Engineer: The target is an Hpt domain-containing protein from Uliginosibacterium: MEIDLSRYLPQYFEESASCVQRLTESLEHLLQDGWDAATADAASRAAHCIKGNSGAFGFNEIGALAAELEYALRHAGRGYDTQNAAFIADCHAARQLLEKLLDARLRGLGIDAGAAQAAAIQLQRWQLQQGVCNDRA

The starting design is an 86-residue minibinder: GEDERAVRELRRILERQFEFVAEMLAEPDYFANEDFLANQRSSLRMKERMIDDVERKYRRSGSAILERLARLRRRNRRAFREIERQ

Predicted structure:
Amino acid sequence: MEIDLSRYLPQYFEESASCVQRLTESLEHLLQDGWDAATADAASRAAHCIKGNSGAFGFNEIGALAAELEYALRHAGRGYDTQNAAFIADCHAARQLLEKLLDARLRGLGIDAGAAQAAAIQLQRWQLQQGVCNDRA
Amino acid sequence: GEDERAVRELRRILERQFEFVAEMLAEPDYFANEDFLANQRSSLRMKERMIDDVERKYRRSGSAILERLARLRRRNRRAFREIERQ
């Protein structure tokens, strides 16, 4: 990178941590109180923000996982199985992995790209129950 | 040179931001809530600072570089005004 982005990293991590907090609260609400479209949309928008924030810094593993989580949450109201506890548990696992990836980037540690890909694939499987997975940007 | 590469990288970063704002404007009922709008305002302010830094570093470059930075700044400020209208 010809531009030194290091001076903007503190804001990126602070804002991404805030998005993860909102995502966590929304997913806990969905698990404890059942599916609610407004809460799922709030979770999806938090994932969208993480996706958007990550692109400027080249954190593609974070951005891609956030994009899959956003998509899964935004489209979950299309099928009965997407509202059960197993779906929300997979969303929580993806959220936990986002936290680990953010921490690894913050600390300059190695990135587990394979885990990120595996979590994204797990989320994609929920869409396959409906026979077609489309509307990907 | 170095200045042209920096402006090209800055433009790439800002164009991703502009795409995010455009997504919101296309689906305001879904995207326009206080948390999302606050995040977008903060991100656009960060991009304004990035433009300032690149402009400062390359202030002695030719007028073409400075004109490209001015266009990016105008686009960024337009995006900010669209967020403010929500």

Where do they meet?

Analyst: Every structure and outcome here is a computed prediction, with no binding measured. The binder's first helix runs from the target's N-terminal loop to its H48, G52 and A56. The third helix lies along target R7, Y8, Q11, E15, R22 and C49, while the intervening segment faces target R45 and R74.

Engineer: What does E23Y+N39H do to the binder?

Analyst: It is predicted to weaken binding greatly. Originally, N39 rests against target C49 and E23 grazes target H48. The mutant cannot be placed reliably, so its contacts offer no explanation. The starting design remains the incumbent.

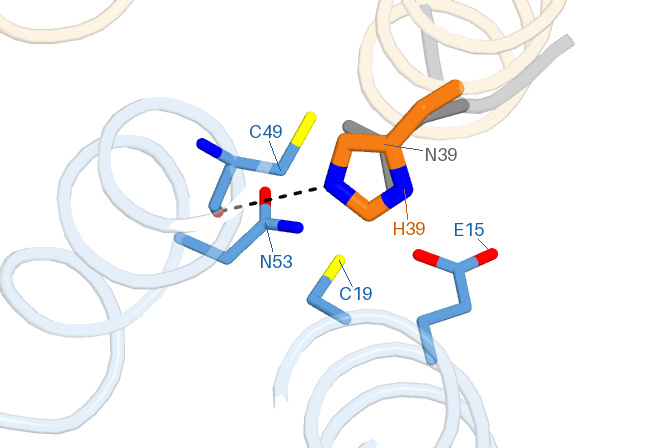
N39H is shown near target E15, C19, C49 and N53, with the old side chain gray, the new one orange and target residues blue. Only one of the repeated predictions is pictured each time, with dashes for its possible hydrogen bonds; a bond that most other predictions lack is treated as absent in the text.

Engineer: And A6I+E9R+F20Y?

Analyst: That comes out far behind in the prediction. I6 meets target I3, and Y20 hydrogen-bonds to the backbone of target H48 and C49. However, R9 loses E9's hydrogen bonds to the backbone of target E2 and I3, and binder R5 loses its salt bridge to target E2. Loosening that end may outweigh the gains.

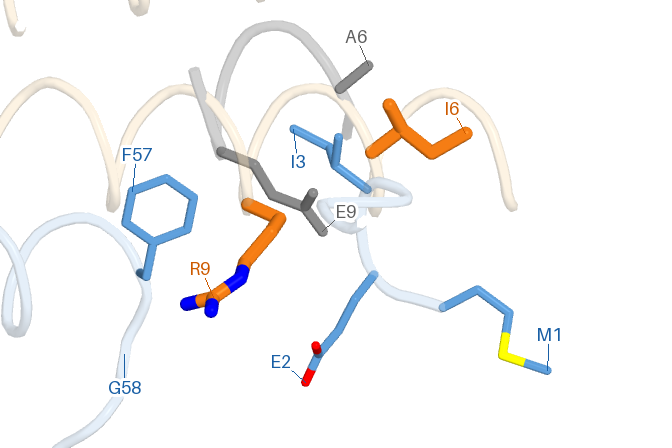
E9R and A6I are shown beside target M1, E2 and I3.

Engineer: What about F31Q+N39I+M46Y?

Analyst: It is computed to be strongly unfavorable, with no dependable binding arrangement. In the incumbent, F31 skims target R45, N39 meets target C49, and M46 lies against target Y8 and Q11. A rigid tyrosine might fit poorly where flexible methionine sits, but that replacement isn't isolated.

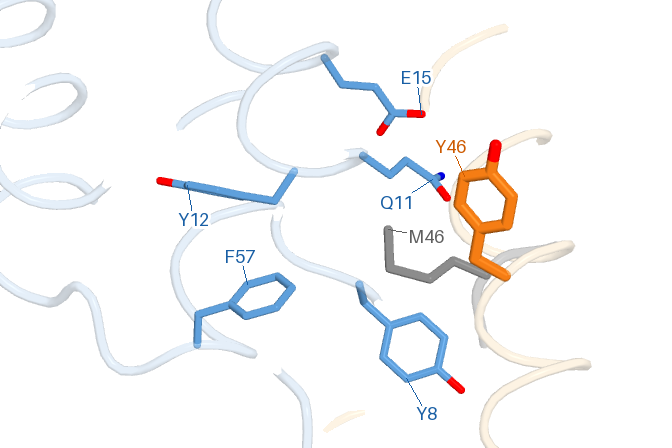
M46Y is overlaid on the earlier pose near target Y8, Q11 and F57.

Engineer: How does D35I+M50F+D53N fare?

Analyst: The prediction puts it far behind. It removes the charges that pair D35 with target R22 and D53 with target R7, and enlarges M50 beside target L5 and Y8. Lost attraction or crowding could be responsible, though the mutant's placement is too uncertain to tell.

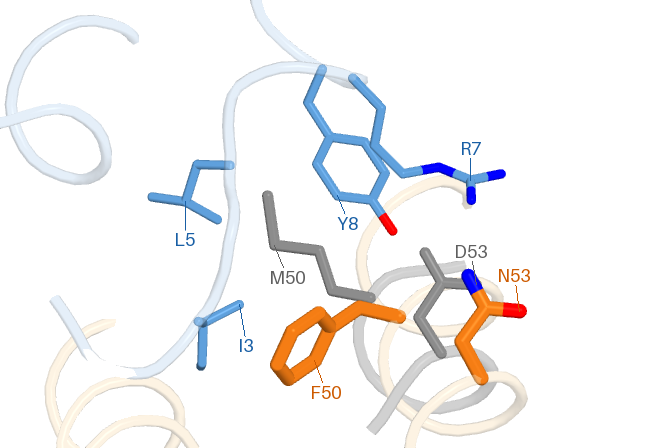
M50F and D53N are overlaid on the earlier pose near target L5, R7 and Y8.

Engineer: What happens with F20L+E27Y?

Analyst: Predicted binding is about unchanged, so the incumbent stays. L20 still touches target H48 and G52 but leaves target K51, while Y27 gives up a salt bridge to target R74. Neither the ring at 20 nor that bridge seems essential.

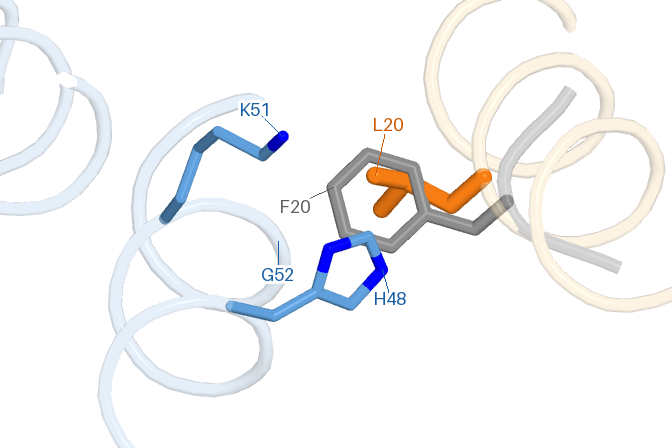
F20L is shown beside target H48, K51 and G52.

Engineer: And Y30K+N39Q+K57E?

Analyst: This is predicted to weaken binding sharply, leaving no trustworthy pose. Beforehand, Y30 leans on target R45, N39 meets target C49, and K57 brushes target E2. The new lysine and glutamate could each face a like charge, which may contribute.

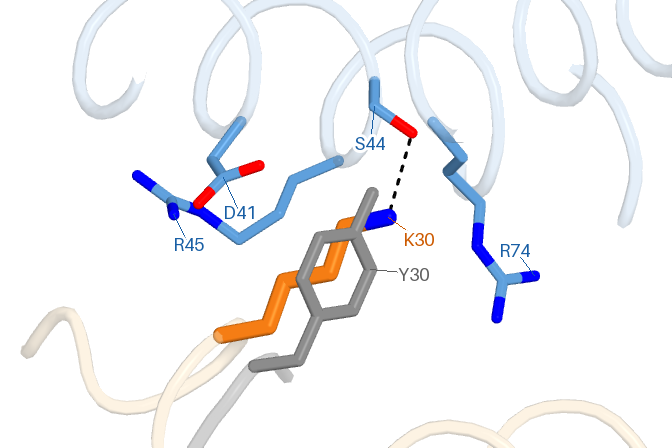
Y30K is shown among target D41, S44, R45 and R74.

Engineer: What of E23F+Y30R+F36I?

Analyst: It is computed to be highly unfavorable. It replaces the rings lying against target R45, H48 and C49, plus a glutamate at the edge of target H48. A positive residue at 30 may again be repelled, but there is no reliable complex to inspect.

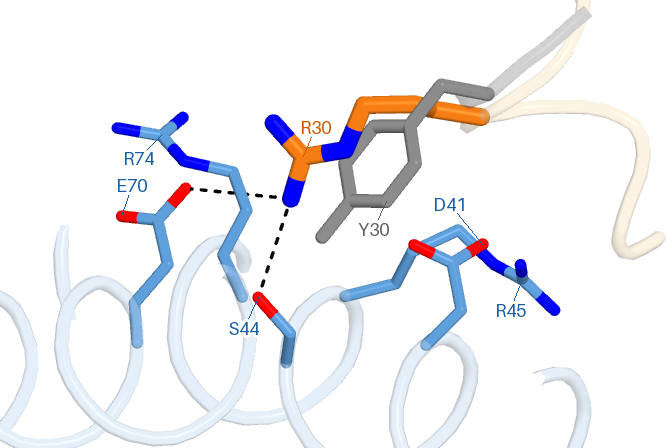
Y30R is shown near target R45, E70 and R74.

Engineer: How about R16K+F20N+N33D?

Analyst: That comes out ahead in the prediction and becomes the incumbent. D33 keeps its contact with target R45 and adds a salt bridge, while binder E23 now pairs with target K51. K16 loses the hydrogen bond to target G55's backbone, and N20 only skims the surface F20 covered. Better charge pairing plausibly outweighs those losses.

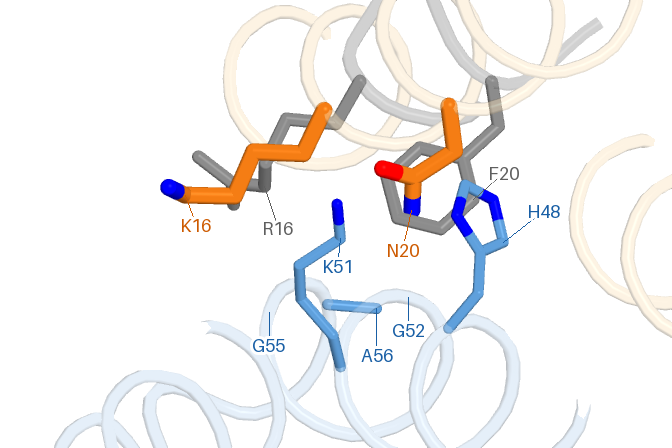
F20N and R16K are shown beside target H48, K51, G52 and G55.

Engineer: What does F36V+S43M do?

Analyst: It is predicted to strengthen binding, and both replacements carry forward. V36 leaves target H48 but stays against target R45 and C49. M43 reaches target E15 and N53, where serine made no lasting contact. Binder N20 also gains hydrogen bonding to target H48, perhaps because the smaller valine leaves room.

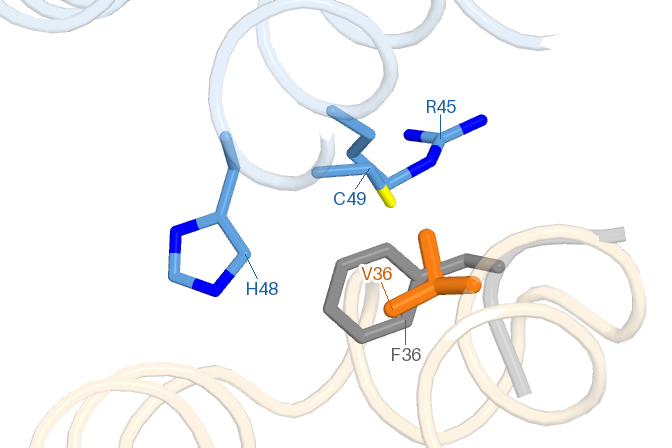
F36V is shown beside target R45, H48 and C49.

Engineer: And E2T+E23N+D35R?

Analyst: It comes out level in the prediction and isn't adopted. T2 removes a like charge near target E2, but N23 loses the bridge to target K51. R35 trades a salt bridge with target R22 for one with target E15. These changes may cancel.

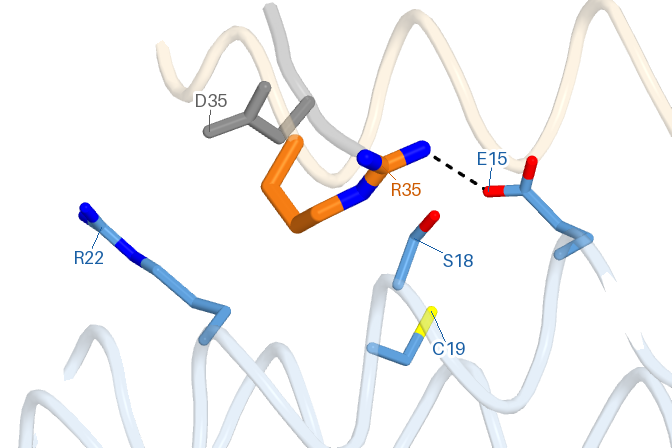
D35R is shown near target E15, S18 and R22.

Engineer: What about E2R+E23K+K57R?

Analyst: The computed effect is neutral, leaving the incumbent in place. R2 still touches target E2, now without a like charge, and R57 turns a glancing contact with that residue into a salt bridge and backbone hydrogen bond. K23 forfeits the bridge to target K51, possibly offsetting this.

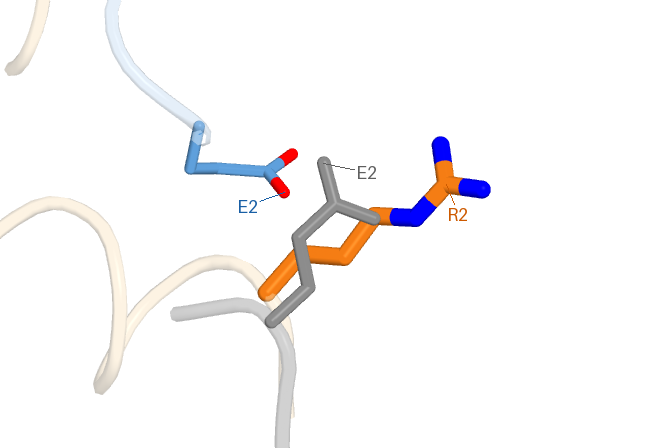
Binder replacement E2R is shown beside the target's E2.

Engineer: How does M24L+D33W fare?

Analyst: It is computed to be unfavorable. W33 still lies against target R45 but cannot form aspartate's salt bridge. L24 loses a faint contact with target H48, and binder N20 loosens its hold there too. Bulk seems a poor substitute for charge at 33.

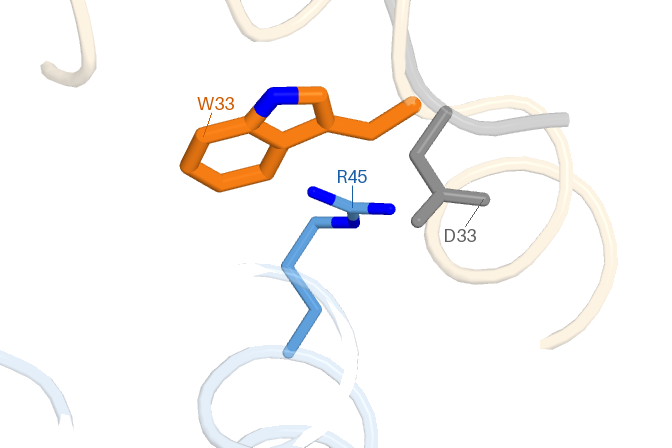
D33W is shown beside target R45.

Engineer: And I13E+Q40M+S42M?

Analyst: Binding is predicted to weaken greatly. Isoleucine at 13 touched target M1 and A56, whereas glutamate brings a charge against nonpolar target A56 and F57. M42 still meets target Q11 and E15 but lacks serine's hydrogen bonds to them. Both look costly, while M40 loses only a marginal contact with target H48.

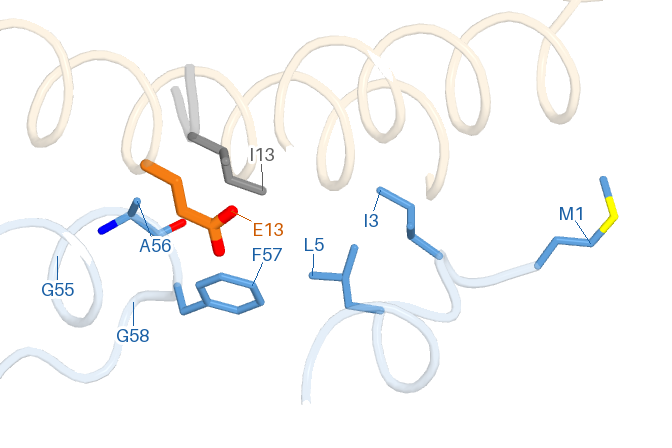
I13E is shown among target M1, L5, A56 and F57.

Engineer: What happens with D3A+E9H+Q17R?

Analyst: This mutant is computed to be favorable and takes over as incumbent. Unlike Q17, R17 engages the target, hydrogen-bonding to its G52 backbone, and binder K16 now bonds to target G55's backbone. H9 keeps the backbone bond to target I3 but loses that to target E2. Position 3 has no steady contact either way. The added backbone bonds may explain the gain.

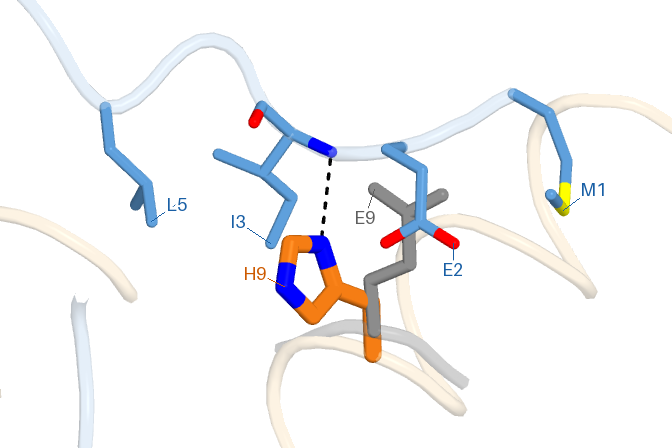
E9H is shown beside target M1, E2, I3 and L5.

Engineer: How about R5E+E23D+R49M?

Analyst: Predicted binding hardly moves, and the incumbent stands. E5 bonds to the backbone of target M1, which R5 only grazed, while the shorter D23 loses the bridge to target K51. M49 drops the hydrogen bond to target Q11 but stays against target Y8, which may be the more useful contact.

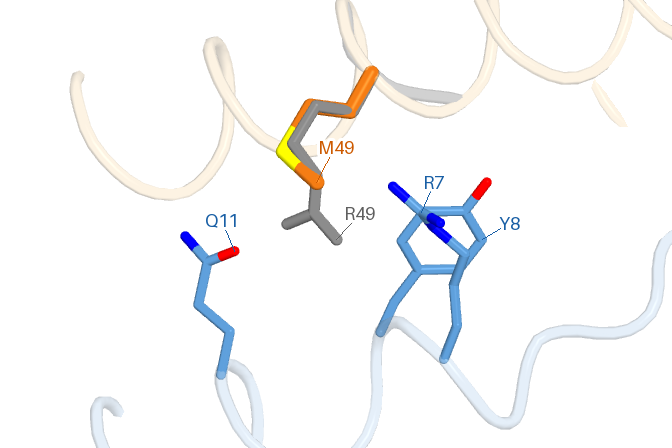
R49M is shown near target R7, Y8 and Q11.

Engineer: What of R12E+V36R+M43F?

Analyst: It falls far behind in the prediction. E12 loses arginine's salt bridge to target E2. R36 leaves target C49 and puts a positive charge beside target R45, while F43 keeps target N53 but loses target E15. Mismatched charges are a likely cause.

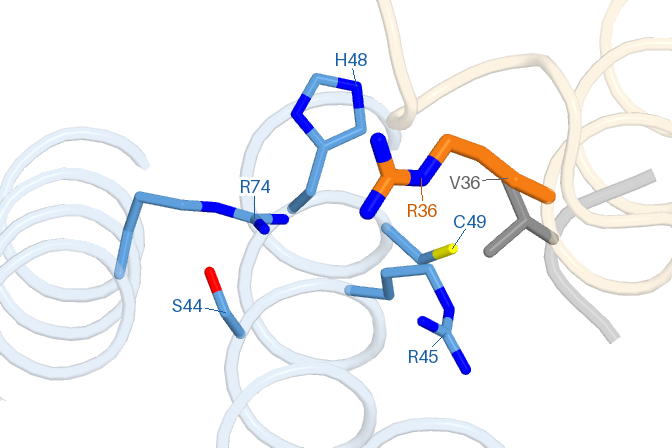
V36R is shown near target R45, H48 and C49.

Engineer: And D29E+S42D+M46F?

Analyst: That is predicted to weaken binding. E29 loses the salt bridges D29 makes with target R45 and R74. D42 exchanges hydrogen bonds to target Q11 and E15 for a like charge beside the latter. F46 retains methionine's partners, target Y8, Q11 and F57, so the polar losses look more responsible.

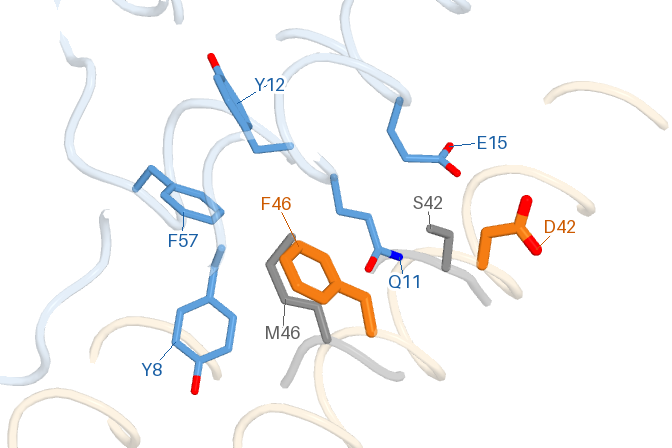
M46F and S42D are shown beside target Y8, Q11, E15 and F57.

Engineer: What does I13P+M24F+M50F do?

Analyst: It is computed to be very unfavorable, and no credible pose emerges. In the incumbent, I13 nestles against target L5 and A56, M24 brushes target H48, and M50 meets target Y8. Proline may distort the first helix, and phenylalanine at 50 may again crowd its site.

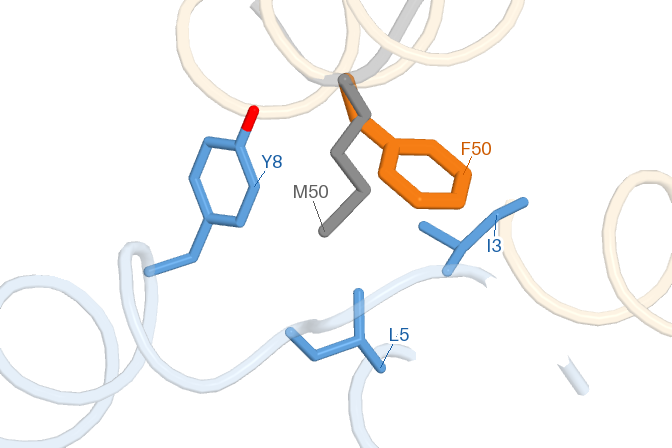
M50F is shown near target I3, L5 and Y8.

Engineer: How does R49Y+D53W fare?

Analyst: The prediction leaves it far behind. Y49 scarcely reaches target Y8 and loses the bond to target Q11. W53 contacts target I3 and R7 but sacrifices the salt bridge to target R7 and hydrogen bond to target Y8. Aromatic surface apparently cannot replace these polar interactions.

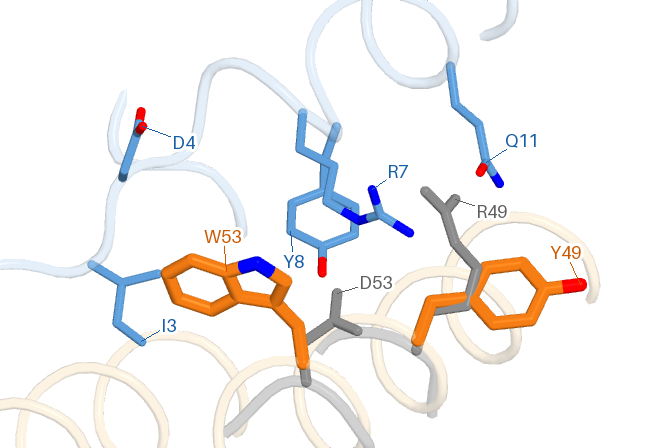
D53W and R49Y are shown beside target I3, R7, Y8 and Q11.

Engineer: Which design is best overall?

Analyst: The one carrying D3A+E9H+R16K+Q17R+F20N+N33D+F36V+S43M comes out far ahead of the start in the prediction, with a confidently modelled interface: GEAERAVRHLRRILEKRFENVAEMLAEPDYFADEDVLANQRSMLRMKERMIDDVERKYRRSGSAILERLARLRRRNRRAFREIERQ

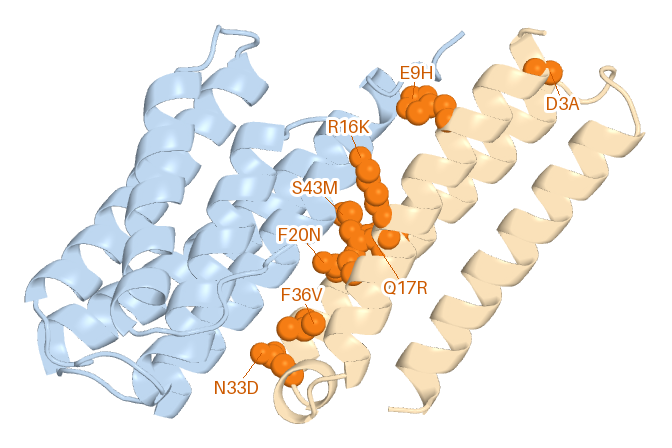
The whole final complex is shown with the target pale blue, the binder pale orange and side chains that differ from the start as orange spheres.

Engineer: What does this target want from a binder?

Analyst: Since replacements come in groups, individual roles are inferences. The predictions favor acidic side chains facing the target's arginines, especially D29 and D33 at target R45, and D53 at target R7. They favor long basic donors, K16 and R17, toward the backbone of target G55 and G52. Compact polar residues suit the middle, with N20 at target H48, N39 at target E15 and N53, and S42 at target Q11 and E15.

For packing, they favor I13 against target L5 and A56, Y30 and a small V36 by target R45, and flexible methionines at 43, 46 and 50, stretching from target N53 to target Y8. Binder positions 2, 23, 27, 35 and 49 tolerate some changes.

The predictions argue against positive charge at binder 30 or 36, negative charge at 12, 13 or 42, proline at 13, and large rings at 33, 46, 50 or 53. Every mutant replacing N39 comes out far behind in the prediction, so that asparagine looks worth keeping.